The target is a cyclic nucleotide-binding domain-containing protein from Cyanobacteriota: MLTTVERLLFVRRVPIFKELRDDFIVRLASVMDELEFPTNYTIFQAGDEGRSLYIVVSGKVKVHIGNQQLAVFPKGESFGEMSVFDAQPRSASATTLEACECLELTQEQLYEAIDETPEIAVNIIGILSRRIRELNEKINAIAAKN

The starting binder is an antibody Fv: VH: QVQLQQSGAELVRPGTSVKISCKASGYKSTKNVIGWVKQRPGHGLEWIGDIFSHGGKINYNEKFKGKATLTADTSSSTAYMQLSSLTSEDSAVYFCATAYQGEEYWGQGTTLTVSS VL: DIQMTQSSSSFSVSLGDRTTITCKASEDIDDFQAWFQQKPGNAPRLLISGDNDKQTGVPSRFSGSGSGKDYTLSITSLQTEDVATYYCQQYYENTRTFGGGTKLEIK

Predicted starting complex, target first:
Amino acid sequence: MLTTVERLLFVRRVPIFKELRDDFIVRLASVMDELEFPTNYTIFQAGDEGRSLYIVVSGKVKVHIGNQQLAVFPKGESFGEMSVFDAQPRSASATTLEACECLELTQEQLYEAIDETPEIAVNIIGILSRRIRELNEKINAIAAKN
Amino acid sequence: QVQLQQSGAELVRPGTSVKISCKASGYKSTKNVIGWVKQRPGHGLEWIGDIFSHGGKINYNEKFKGKATLTADTSSSTAYMQLSSLTSEDSAVYFCATAYQGEEYWGQGTTLTVSS
Amino acid sequence: DIQMTQSSSSFSVSLGDRTTITCKASEDIDDFQAWFQQKPGNAPRLLISGDNDKQTGVPSRFSGSGSGKDYTLSITSLQTEDVATYYCQQYYENTRTFGGGTKLEIK
Repeated sequence: MLTTVERLLFVRRVPIFKELRDDFIVRLASVMDELEFPTNYTIFQAGDEGRSLYIVVSGKVKVHIGNQQLAVFPKGESFGEMSVFDAQPRSASATTLEACECLELTQEQLYEAIDETPEIAVNIIGILSRRIRELNEKINAIAAKN
Repeated sequence: QVQLQQSGAELVRPGTSVKISCKASGYKSTKNVIGWVKQRPGHGLEWIGDIFSHGGKINYNEKFKGKATLTADTSSSTAYMQLSSLTSEDSAVYFCATAYQGEEYWGQGTTLTVSS
Repeated sequence: DIQMTQSSSSFSVSLGDRTTITCKASEDIDDFQAWFQQKPGNAPRLLISGDNDKQTGVPSRFSGSGSGKDYTLSITSLQTEDVATYYCQQYYENTRTFGGGTKLEIK
């Protein structure tokens, strides 16, 4: 468990919260749940319903479909955001590669943050756009091998 | 300091059930995974299953489905394992464990003796 | 089920010597492997997981290596406090299986 000060400092550095007002950062830091996972624990599976995204405080989480790794998210990165926005089942599984601490951001908390500071939505769009480009590169590399 | 305190040793008869507790302390209200391990003399360690206190997700080793039932009470920071239809094969030391801030913590163990 | 085999059940080793403990998985477990130490009367203690991710307070003389099916725990300069039983564990895909254990004894 992070101290109150440590959590505040961590949340200020999370990319999706760039531009968020300090008073709202303090509120988010006080209300987000801190989750603790052991090594190789599947936080959610593809096809699960989910209404939260997760932010890695420590450790690493891989996102995968079956045995195909799509990405690895270290400290400061977030995952699970797609189901929050499109209300669809999880598109992939998320499994810890080491013991992890995560912050859980619920759909309600995220939408409240966006209502207060619309730039959060722009930040998330930017992150998703980058991830789409990275997936396109992986798809092209796989196609070139075939 | 993070501590897992397990309930005391049990001496029970075959065919009965027992419920072992694992109380966490030394960290603020945290949502975490409690795992359970069996150790029989001369047989090493066996993973029984784990339970996530947030949302109650449970994973079982197939060998223990129907034998073990995992529950958690988040208000008391206590996880429970119930063992049913006890036989002499269930005589063992049982441990609970959790991860917190990148470290693993274990309970002191609960010795279960199933005797007629 | 993935089986974990520790080929030796015990070793007798001199203080200060290097020793290795081996573990073989029945399938490729993609480095989802861990080493535990257990001293008599105590709970197991996680030492190393994954490639060589040591837990806090684990002495530098412990190291893990391996890939695929074959994994090794090395202890350099064996000390009296290292007398224990060592278990390997696989944690591939929501399952967890321990090896049979290897007991280290001092000559």

The site centres on the target's D33 to T42, an acidic stretch that runs through a strand into a loop, with M1 nearby. Each chain is numbered sequentially, and antibody residues carry VH or VL while target residues stand alone. All structures here are predictions, and effects on binding are inferred from their computed interfaces, not measured.

The starting design is our first baseline, and the first variant adds VH K31R and VH G102L. The lysine lies against D33 and L35, salt-bridges to D33 and shares a backbone hydrogen bond with E36, while the glycine only grazes E36 and A99. The pair is predicted to be strongly deleterious. No reliable binding pose emerges, so contacts cannot tell us which mutation is responsible.

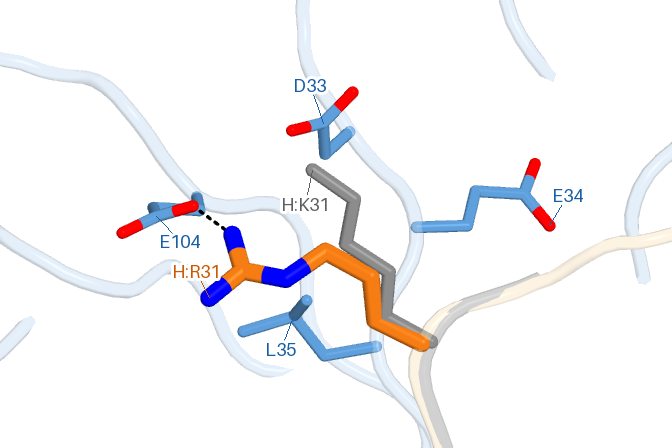
VH K31R, with the old side chain gray, the new one orange, and target residues D33, E34, L35 and E104 blue. Only one of the repeated predictions is pictured each time, with dashes for its possible hydrogen bonds; the description keeps to bonds found in a majority of the models.

Next come VH F52N and VL Y91W. The phenylalanine rests on L35 and F37, and the tyrosine on N40. This variant is expected to reduce affinity. The tryptophan hydrogen-bonds to N40 and reaches T95 and L97, but the asparagine scarcely meets the target. Lost hydrophobic packing probably outweighs the gains.

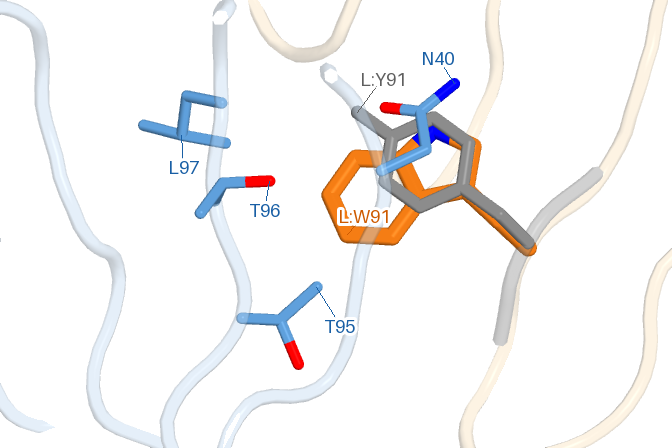
VL Y91W near N40, T95 and L97, with the old binder overlaid on the new pose.

VH Y100P, VH G102Y and VL N94G arrive together. The original tyrosine contacts E36 and hydrogen-bonds to the M1 backbone, the glycine sits near E36, and the asparagine bonds to T42. The combination is predicted to be severely damaging. It yields no trustworthy pose, perhaps because exchanging glycines and adding proline reshapes the loops.

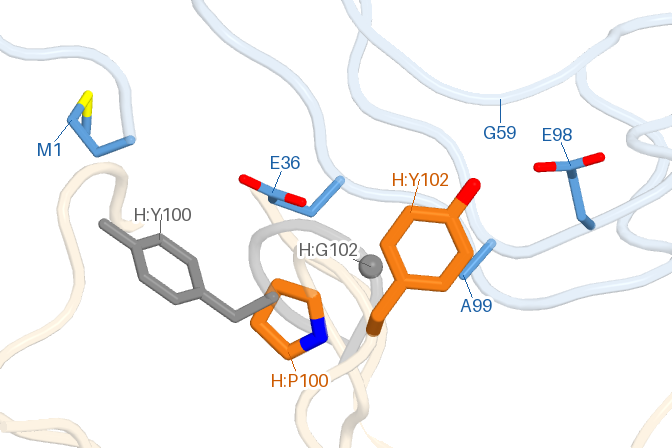
VH G102Y and VH Y100P overlaid on the baseline pose, near M1, E36 and A99.

Another variant pairs VH A99L, at an alanine touching P38, with VL Y91T, at the tyrosine against N40. It is expected to enhance affinity and becomes the baseline. The leucine spans E36 and P38, while the threonine meets T39 and bonds to N40 through its backbone. The VH G102 backbone also gains a bond to E36, although VH Y100 loses contacts. Both CDR3 loops may sit better, but neither mutation can be credited alone.

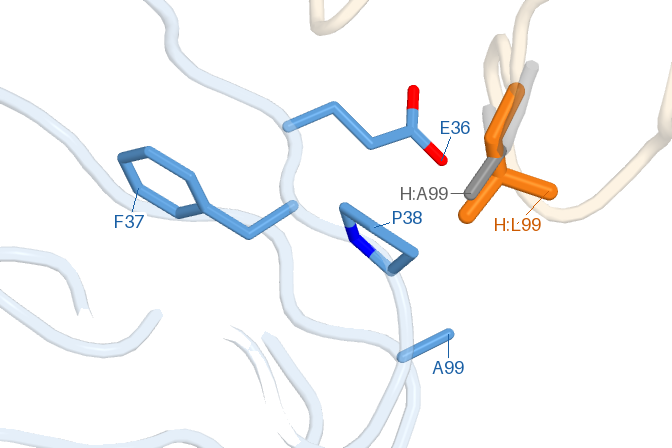
VH A99L beside the target's E36, F37, P38 and A99.

On this baseline, VH V33W, VH L99N and VL R96Q replace a valine against P38 and Y41, the new leucine over E36 and P38, and an arginine bonded to the T39 backbone. Affinity is expected to fall sharply. With no dependable pose, crowding by tryptophan and loss of the other two contacts are only possible explanations.

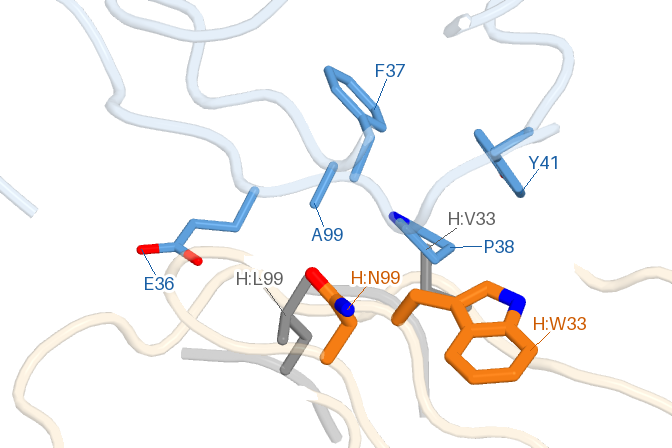
VH L99N and VH V33W near E36, P38 and Y41.

VH F52Y adds a hydroxyl to the ring on L35 and F37, while VH K57L replaces a lysine that skims the region around Y41 and T42. Together they are predicted to be highly deleterious. The complex cannot be modelled with confidence. Burying a hydroxyl could be costly, though the leucine may also be responsible.

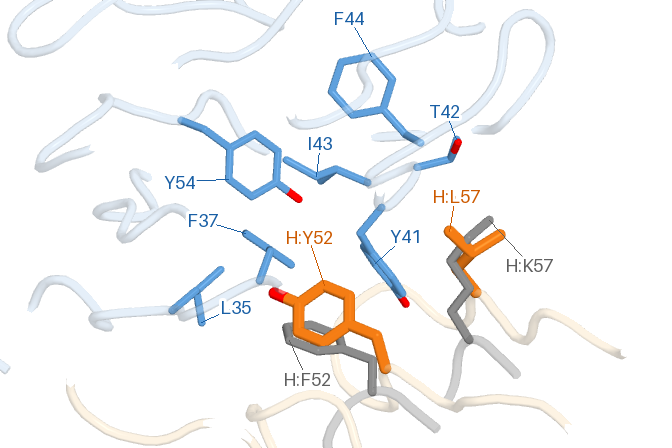
VH F52Y and VH K57L near L35, F37, Y41 and T42.

VH F52P changes that same contact with L35 and F37 on its own. The prediction is strongly damaging. Proline only brushes Y41, and although VH H54 now meets L35 and F37, it apparently cannot replace the phenyl ring's hydrophobic surface.

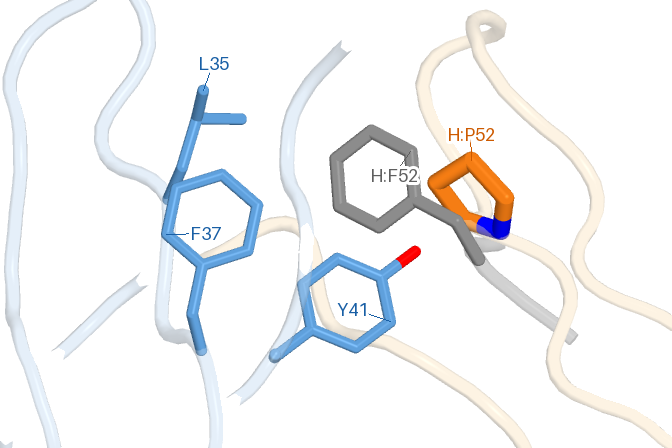
VH F52P beside L35, F37 and Y41.

VH K31L replaces a lysine that, in this baseline, salt-bridges to D33 and E104 and pairs backbones with E34 and E36. It is expected to reduce affinity greatly. Leucine keeps no stable contact, and neighbouring VH T30 loses its bond to E34. A purely hydrophobic side chain seems ill suited to this acidic patch.

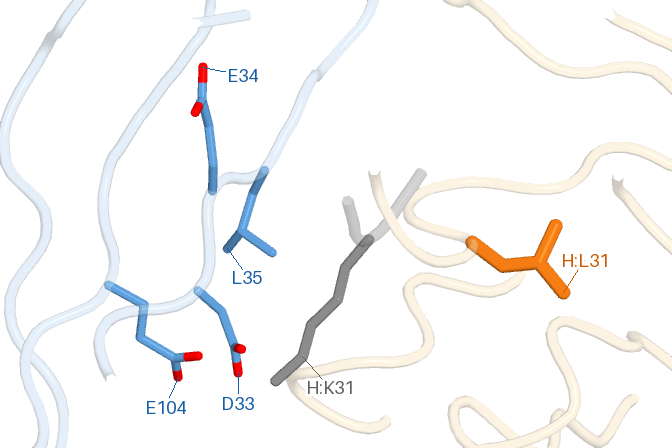
VH K31L near D33, E34, L35 and E104.

VH K31N swaps the same salt-bridging lysine for a short, neutral amide. This mutation is predicted to be beneficial and joins the baseline. Asparagine lies against E34 and L35, hydrogen-bonds to the E34 backbone and keeps the backbone pairing with E36. VH N32 gains a bond to E36, and VH H54 settles against D33 and L35. A close polar fit thus appears to matter more here than positive charge.

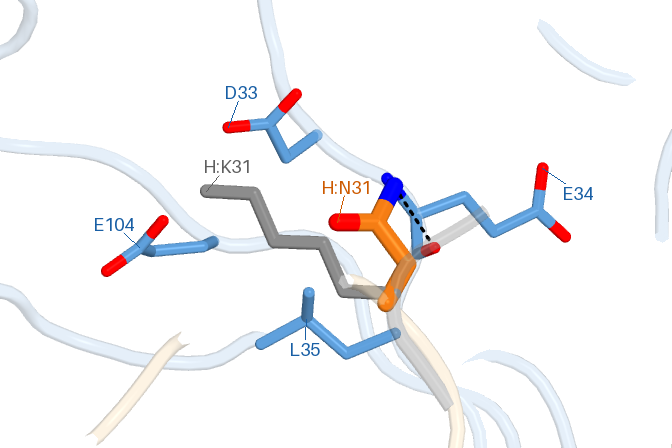
VH K31N near D33, E34, L35 and E104.

In CDR-H3, VH L99R, VH Q101L and VH G102K are combined. The original leucine rests on E36, the glutamine touches M1, and both the glutamine and glycine backbones bond to E36. A large loss of affinity is expected. Arginine contacts the target's A99 instead, and the new leucine preserves the glutamine's contacts, but lysine loses the glycine's bond. Added positive charge apparently cannot make up for a poorer fit around E36.

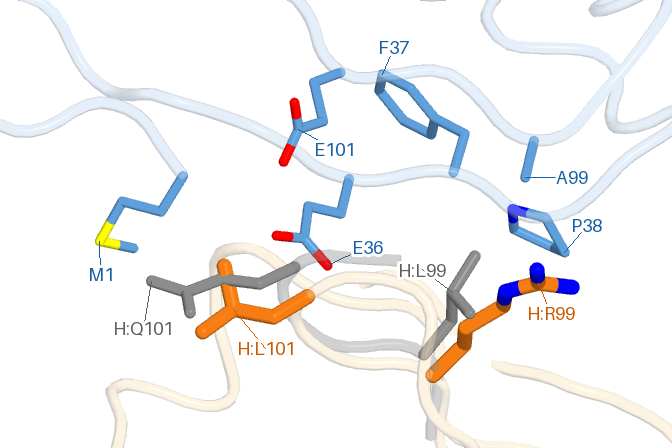
VH Q101L and VH L99R near the target's M1, E36 and A99.

The next set is VH N32H, VH Q101R and VL T91Q. The asparagine bonds to E36, the VH glutamine contacts M1 and E36, and the threonine meets T39 and N40. The set is predicted to be advantageous, and all three carry forward. Histidine keeps the E36 bond while nestling against M1 and E36, and arginine adds a bond to the M1 backbone. VL Q91 retains only the T39 contact, while VL N94 gains a bond to the T42 backbone. Closer enclosure of M1 and E36 may explain the shared gain.

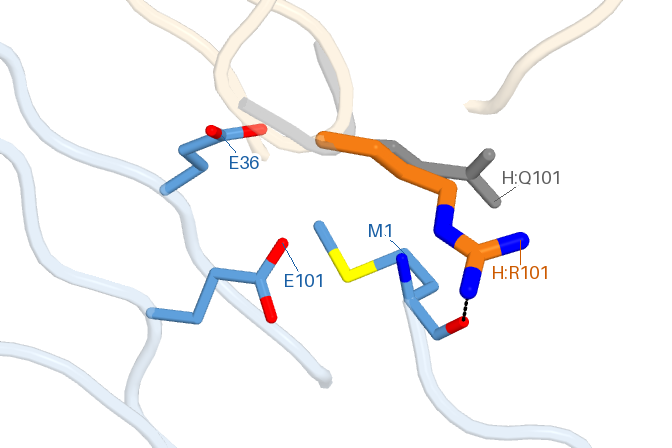
VH Q101R beside the target's M1, E36 and E101.

VH F52L puts an aliphatic side chain in place of the ring covering L35 and F37. It is predicted to be deleterious. Leucine holds F37 but loses L35, suggesting that hydrophobicity alone is insufficient without the ring's reach.

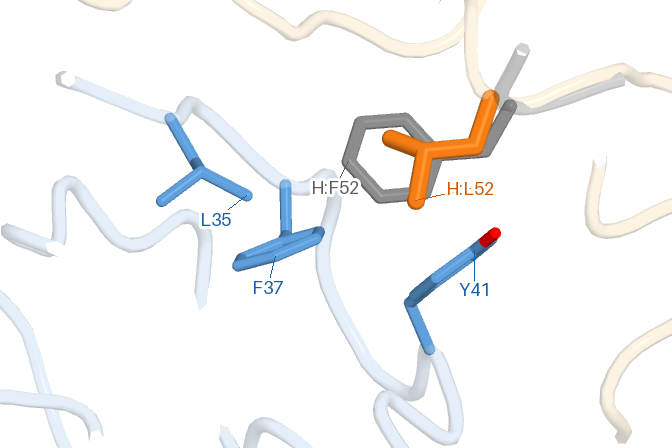
VH F52L beside L35, F37 and Y41.

VH V33F, VH R101F and VL N94S alter the valine on P38 and Y41, the arginine bonded to M1, and the asparagine engaging N40 through T42. Affinity is expected to drop steeply. Both phenylalanines keep their predecessors' packing partners, but the M1 hydrogen bond disappears and serine makes no lasting contact. Losing polar anchors at both ends of the site is a plausible cause.

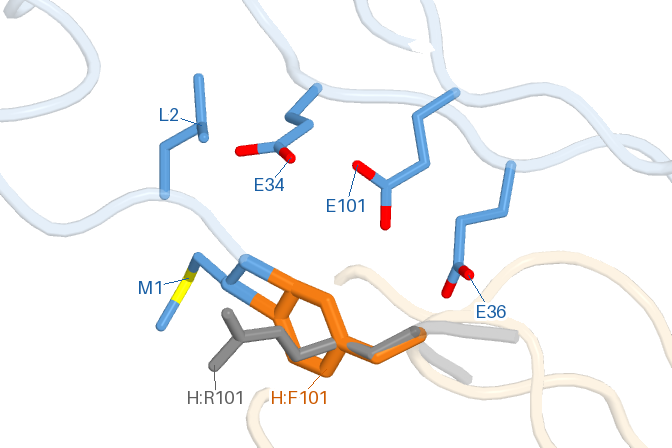
VH R101F near M1, L2, E34 and E36.

In CDR-L3, VL Y92K and VL R96Y replace a tyrosine that grazes N40 and the arginine bonded to the T39 backbone. The pair is predicted to be damaging. Lysine finds a hydrogen bond to N67, but the T39 bond is gone, the pose shifts and VH K28 loses its salt bridge to D33. The arginine may help hold the Fv in position.

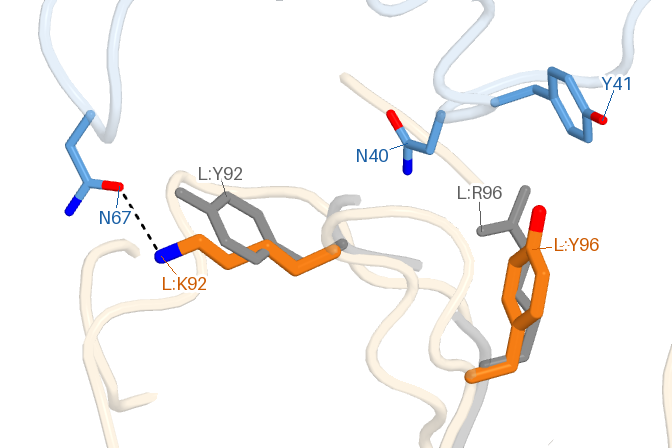
VL R96Y and VL Y92K near N40, Y41 and N67, with the old binder overlaid on the new pose.

VH Y100D changes a tyrosine that now has only glancing contact with M1 and E36. It is expected to reduce affinity substantially. Aspartate places a negative charge close to E36, and VH H32 loses its bond to that glutamate. Repulsion probably disturbs this central contact, even from a position that hardly touched the target.

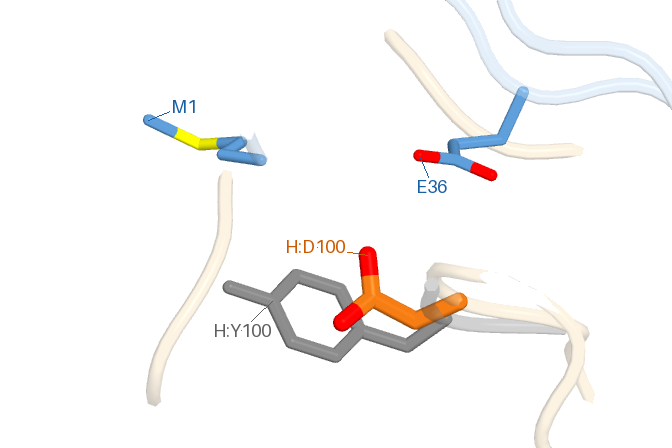
VH Y100D beside M1 and E36.

The best design carries VH K31N, VH N32H, VH A99L, VH Q101R and VL Y91Q. Its interface is modelled with confidence, and its predicted binding is far better than that of the start.

Its sequence is: VH: QVQLQQSGAELVRPGTSVKISCKASGYKSTNHVIGWVKQRPGHGLEWIGDIFSHGGKINYNEKFKGKATLTADTSSSTAYMQLSSLTSEDSAVYFCATLYRGEEYWGQGTTLTVSS VL: DIQMTQSSSSFSVSLGDRTTITCKASEDIDDFQAWFQQKPGNAPRLLISGDNDKQTGVPSRFSGSGSGKDYTLSITSLQTEDVATYYCQQQYENTRTFGGGTKLEIK

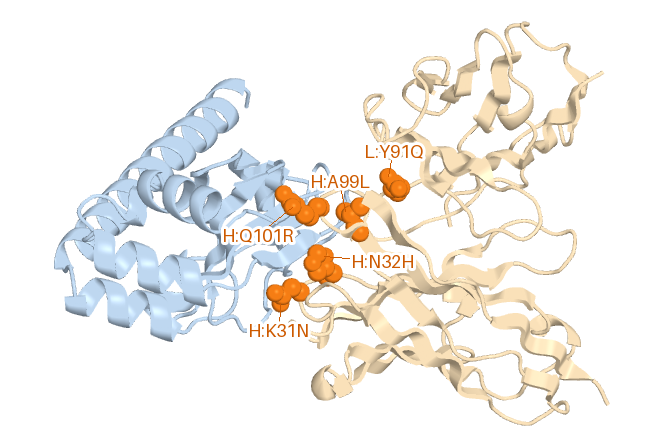
The final complex, with the target pale blue, the binder pale orange and side chains that differ from the start as orange spheres.

For this target, the predictions favor a binder that hydrogen-bonds to exposed backbone and surrounds E36. That means a compact polar VH N31 along the strand, VH H32 and VH L99 against E36, and VH R101 reaching the M1 backbone. Glycine at VH 102 offers E36 a backbone bond, while polar VL N94 and VL R96 hold the T39 to T42 loop. Apart from VH N31, these preferences rest on combined mutations and are less certain.

The favored hydrophobic contacts are phenylalanine at VH 52, spanning L35 and F37, and more tentatively a small valine at VH 33 against P38 and Y41. The predictions argue against shrinking VH 52, putting a hydrophobic residue such as leucine at VH 31, placing an acid beside E36, or giving up the CDR-L3 hydrogen bonds to T39 and T42. Although the site is acidic, they favor well-placed hydrogen bonds over simply adding positive charge.